Designing a minibinder against an IclR-type helix-turn-helix protein

An isoleucine in a loop of the target, an HTH iclR-type domain-containing protein, is surrounded by side chains from three helices of the starting binder. Nothing here was measured: every structure and outcome is a prediction.

Target sequence: MTQPVSAAARALRVLKALKGHTITGLSNTELTQLTEDSPSNISRAMQTLIEEGLAVKLDNGRFAHSIGMLQIAQAHAEHMARLTQRMQETNQRIAAGSMN

Starting binder: SSSPASLVFRLILSQIKKESAPIAELAKGGDEELKKEAKEVVRFARRILVVGQFLLSSSGVSDEELAEEAEEALESFRKKVSKFLKLYEKKKKQ

Co-folded model of the target and the binder:
Amino acid sequence: MTQPVSAAARALRVLKALKGHTITGLSNTELTQLTEDSPSNISRAMQTLIEEGLAVKLDNGRFAHSIGMLQIAQAHAEHMARLTQRMQETNQRIAAGSMN
Amino acid sequence: SSSPASLVFRLILSQIKKESAPIAELAKGGDEELKKEAKEVVRFARRILVVGQFLLSSSGVSDEELAEEAEEALESFRKKVSKFLKLYEKKKKQ
């Protein structure tokens, strides 16, 4: 007997299941199979993700990550790039202070 | 950004942009069914172009993931275009 899954944990499992299907998304049936959950639980989880702006329902009824979800992930990458650039600028300034 | 997979992906995005450009114009003067199909093609193409750029700029997406996403997107796009064009030709003969 599996442990009860909270609505929040289920929504996060569904969000992770969309990985690799970023453009075309997945159907309710595909999500049901991947998560081994019920169609009604998947529908409820998807409604939550859509309300929170992390997923979208496409014109053909499939579900995918929203642009907003991708922007959240990219914000961290941009932050790390800025830190790396500051480190490189410091190193270049030290090197530029040396003549021949 | 110079990997074979990323180059192919960029070519696919360019092709999708090119193929989607005339769709709205072809639907002008058509009925609401034809205009609805055109809007769906254009919306999906826009999603491919926007999300595709995110995938190409991400350092965490493998060549295999890029190839899989690109192949699925192109196949789905071509099906939508084919559906639109069949409807367009059918209504043109009426």

That isoleucine is I23, in the target's G20–T24 loop. Nearby, the target offers a polar loop at D59 and N60 and a hydrophobic helical patch at I67 and L70. Substitutions are always in the binder, and each design is made from and compared with the working design, the best so far.

1. V50I+K80Y is predicted to bind more tightly than the start. On helix 2, I50 keeps valine's contact with target I67. On helix 3, K80 had no steady partner, whereas Y80 rests against target N60 and hydrogen-bonds to its backbone. The new contact is a plausible source of the gain, though the extra hydrophobic bulk at 50 may contribute. Both substitutions enter the working design.

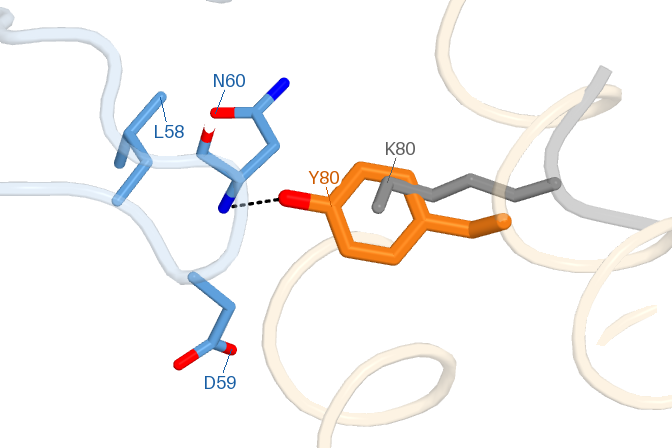
K80Y beside target L58, D59 and N60, with the old side chain gray, the new one orange and target residues blue. The close-ups each come from a single predicted structure, whose polar contacts are dashed; only those that persist from model to model count as bonds in the text.

2. With E40K+V51A+E68R, predicted binding is tighter. K40 removes a negative charge next to target D59, and R68 reaches the backbone of target G20, where glutamate made no lasting contact. Binder Y80 now also meets target D59. A51 gives up most of valine's packing against target T22, I23 and L70, so the polar changes may outweigh a loss there. All three are carried forward.

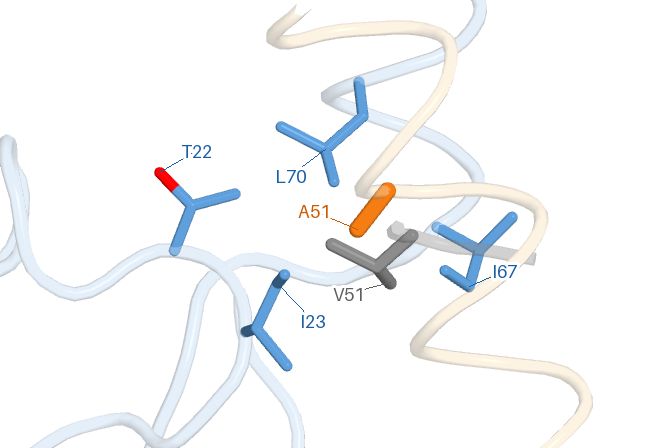
V51A with target T22, I23, I67 and L70.

3. L11N+S76D is predicted to bind more tightly. Position 11, on helix 1, has no steady target contact with either side chain. D76 settles against target T24, which serine only grazed. That modest change does not clearly explain the gain. Both substitutions join the working design.

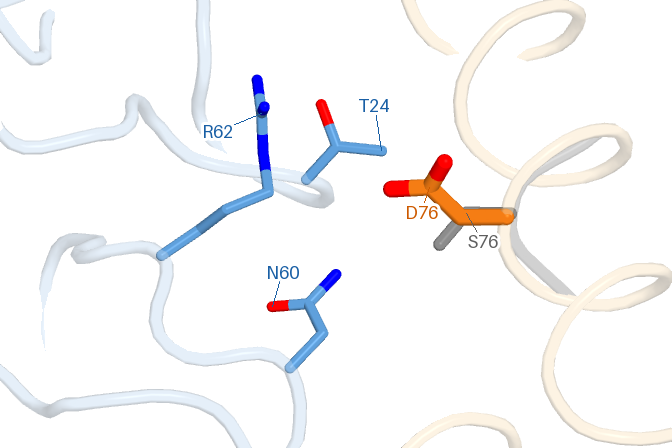
S76D near target T24, N60 and R62.

4. I48V+S58N leaves predicted binding about the same. V48, although smaller, makes fuller contact with target I23 than isoleucine did, while binder loop position 58 stays off the interface. Added contact need not bring a benefit, and neither substitution is kept.

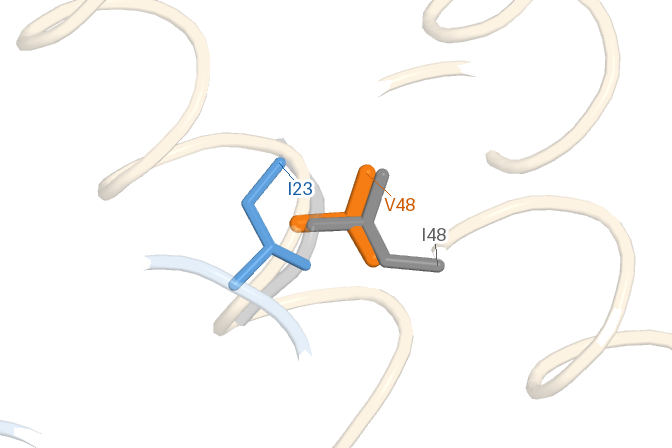
I48V next to target I23.

5. For F9L+D76H, the prediction is essentially unchanged. L9 loses phenylalanine's contact with target I23, while H76 keeps target T24 and adds R62. The effects may cancel, or both may be small. The working design stands.

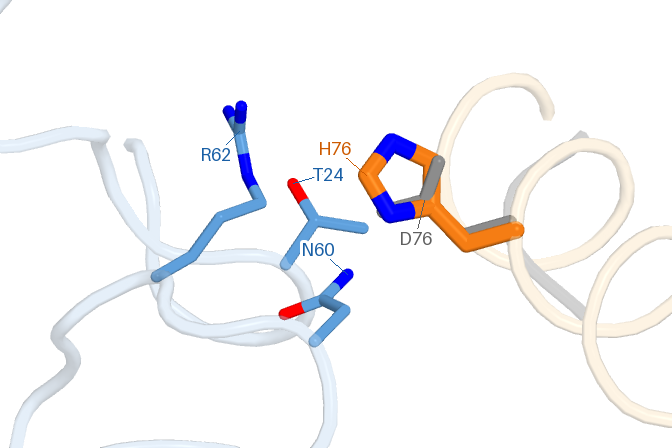
D76H with target T24, N60 and R62.

6. R43M+E69Y is predicted to bind far more weakly, and the complex cannot be modelled with confidence. Previously, R43 formed a salt bridge with target D59, and E69 hydrogen-bonded to target T22 and the backbone of H21, T22 and I23. Methionine has no charge, and tyrosine cannot mimic a compact carboxylate. Either loss could be responsible, and both substitutions are dropped.

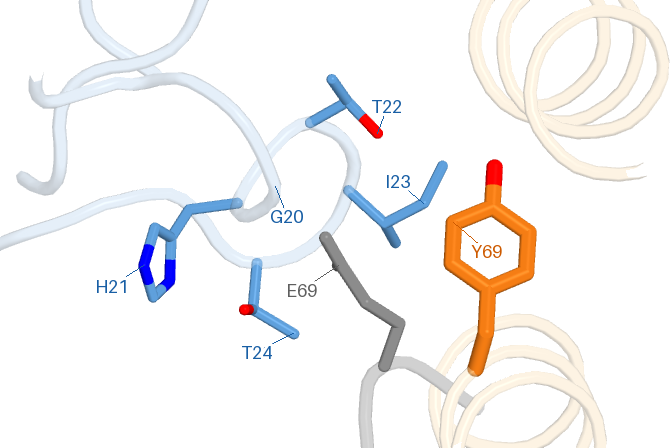
E69Y at the target loop from G20 to T24.

7. Weaker binding is predicted for R68Y+D76N. Y68 lies against target H21 but gives up arginine's hydrogen bond to the G20 backbone. N76 contacts target T24 as aspartate did. The lost hydrogen bond is the more visible explanation, although the lost charge at 76 could count. Neither is retained.

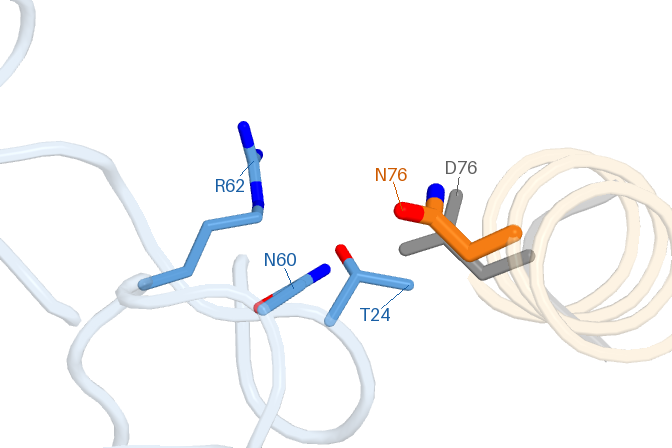
D76N beside target T24, N60 and R62.

8. S6A+D76S makes little difference to predicted binding. Position 6 makes no steady target contact before or after, and S76 again only brushes target T24 and N60. Undoing S76D at so little apparent cost cautions against crediting it with the gain in design 3. The working design keeps S6 and D76.

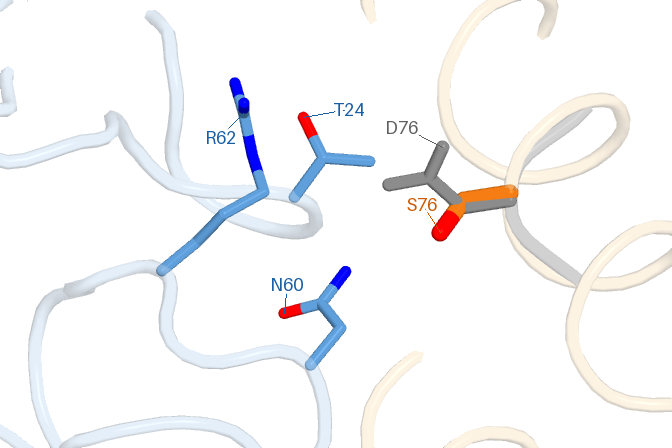
D76S with target T24, N60 and R62.

9. I48P+R68K is predicted to bind much more weakly. P48 contacts target I23, but proline lacks a backbone NH and probably distorts helix 2. Consistent with that, binder F9 and F44 lose target I23, F44 shifts to target D59 and N60, and binder E69 loses its bond to the target H21 backbone. K68 keeps arginine's charge but not its bond to target G20. Both are discarded.

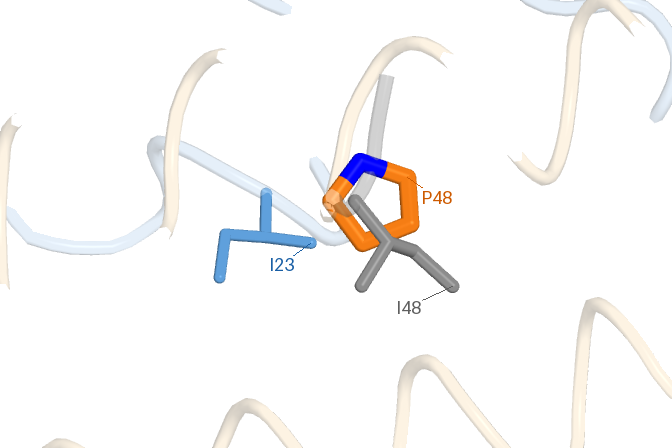
I48P beside target I23.

10. F44M+I48V+R68H weakens predicted binding. Flexible M44 only skims target I23 and T24, where the aromatic ring had packed against I23. The shorter H68 loses the hydrogen bond to target G20. V48 contacts target I23 as in design 4, where it seemed harmless, so suspicion falls on the other two substitutions. None is adopted.

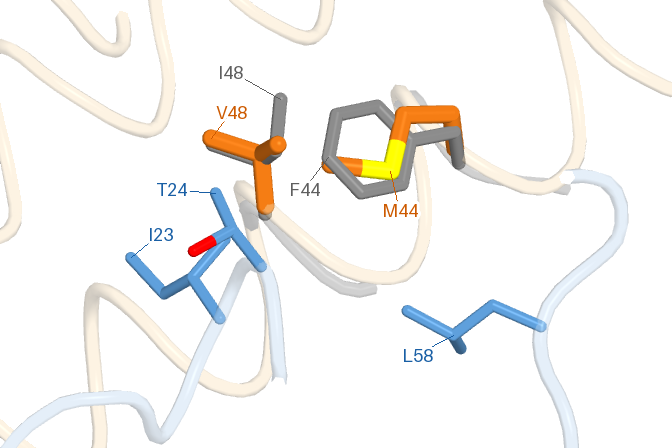
F44M+I48V with target I23, T24 and L58.

11. With F44I+R47K, the model predicts far weaker binding. I44 loses hold of target I23. R47 had hydrogen-bonded to the backbone of target T22, I23 and H65 while lying against L58 and I67; K47 keeps only the H65 bond. Arginine's broad guanidinium group can bridge separate backbone carbonyls in a way lysine's single amine apparently cannot, though the two substitutions' effects are not separated. The working design stays.

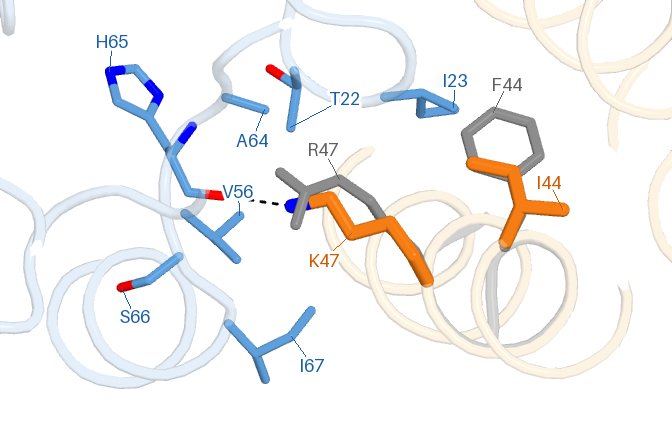
F44I+R47K with target residues including T22, I23, H65 and I67.

12. E69L+A73M is predicted to bind far more weakly. Leucine cannot accept hydrogen bonds through its side chain, so glutamate's network with the target loop disappears, leaving a faint contact with target G20. M73 meets target I23 as alanine did, but its bulk may crowd the site, and binder F9 loses that residue. Neither is kept.

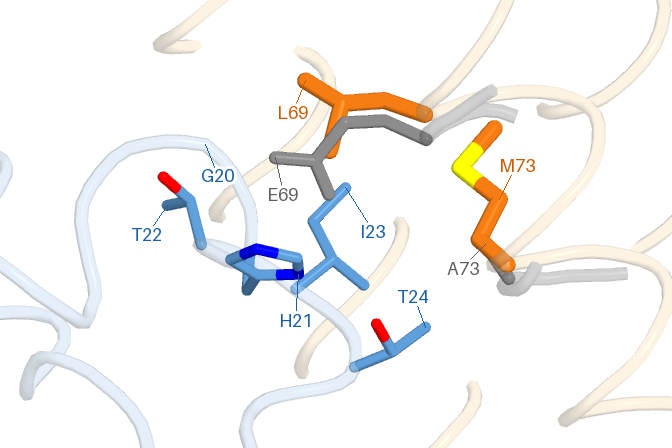
E69L+A73M against the target loop from G20 to T24.

13. Predicted binding is much weaker for R47T+S57T. T57 preserves serine's hydrogen bond to target Q74. The short T47 loses all of arginine's bonds to the target backbone and scarcely reaches target I67. Together with design 11, this suggests that position 47 needs both reach and several hydrogen-bond donors. The pair is set aside.

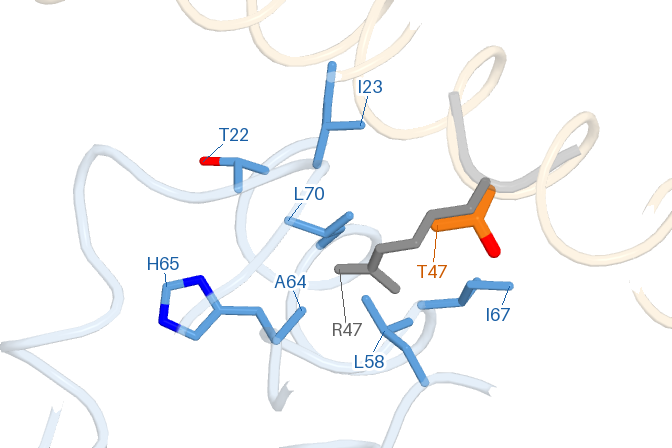
R47T with target residues including T22, I23, L58, H65 and I67.

14. L55F+D76S is predicted to bind far more weakly. F55 contacts target T22 and I23 just as leucine did, binder A51 gains contact with target I23, and S76 loosens from target T24. Because D76S was tolerated in design 8, L55F is the likely cause. The contacts do not show why; a rigid ring may fit poorly here. The working design is unchanged.

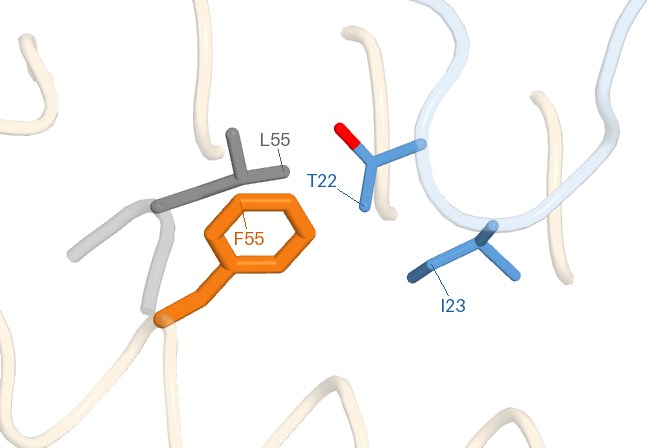
L55F against target T22 and I23.

15. For E69A+Y80W, far weaker binding is predicted. A69 loses the hydrogen bonds to the target loop, and neighbouring binder R68 lets go of target G20. W80 still covers target D59 and N60 but lacks tyrosine's backbone bond. Small, aliphatic and aromatic replacements of E69 have all accompanied large losses, implicating the missing carboxylate, although none was tested alone. Both substitutions are dropped.

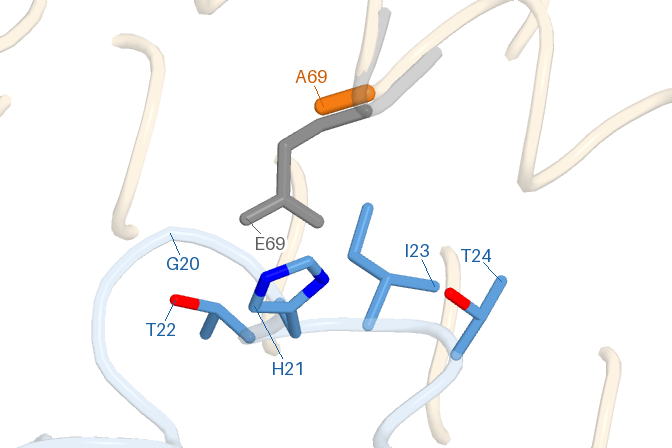
E69A beside target G20, H21, T22, I23 and T24.

16. F9T+S57D greatly weakens predicted binding. T9 loses target I23, and D57 loses serine's hydrogen bond to target Q74. The interface also rearranges: binder F44, R68 and E69 lose contacts with the target loop, while I48 and E69 gain others. Losing the contact at position 9 was tolerated in design 5, so the damage may come from the charge at 57 or from a polar residue at 9. Neither is carried forward.

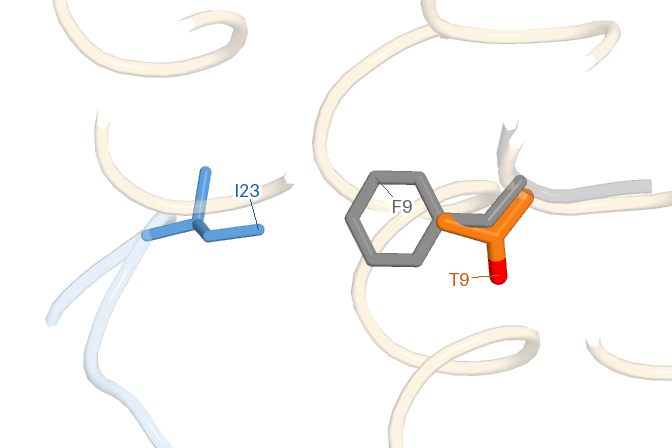
F9T next to target I23.

The best overall is design 3, which carries L11N+E40K+V50I+V51A+E68R+S76D+K80Y and is predicted to bind far more tightly than the start, with a confidently modelled interface.

Final binder: SSSPASLVFRNILSQIKKESAPIAELAKGGDEELKKEAKKVVRFARRILIAGQFLLSSSGVSDEELAREAEEALEDFRKYVSKFLKLYEKKKKQ

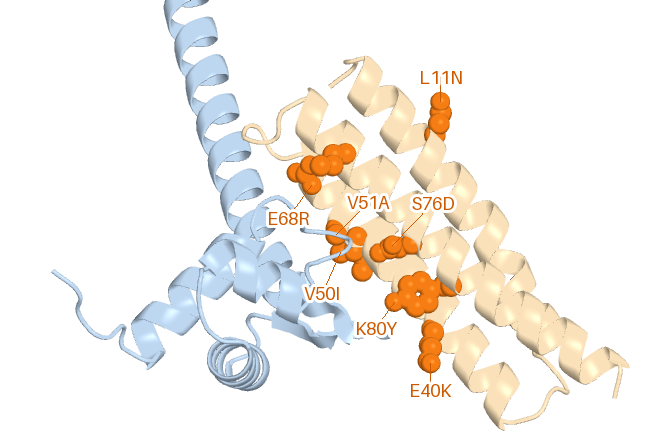
The final complex, with the target pale blue, the binder pale orange and side chains that differ from the start as orange spheres.

The predictions favor a binder that hydrogen-bonds to the target loop's backbone while enclosing its I23. Glutamate at binder position 69 and arginine at 47 appear central, with arginine at 68 reaching target G20. Around target I23, the favored binder residues are phenylalanine at 44, leucine at 55, alanine at 73 and a hydrophobic side chain at 9. Target D59 and N60 appear to suit positive charges at binder 40 and 43 and tyrosine at 80. Along the target helix, binder I50 and F54 supply hydrophobic packing, and a small hydroxyl side chain at 57 meets target Q74. Binder position 76 seems tolerant.

Since substitutions were made in groups, these assignments are inferences. The predictions argue against replacing binder R47 or E69, placing proline within helix 2, putting an aromatic ring at 55, or bringing acidic side chains to 40 or 57.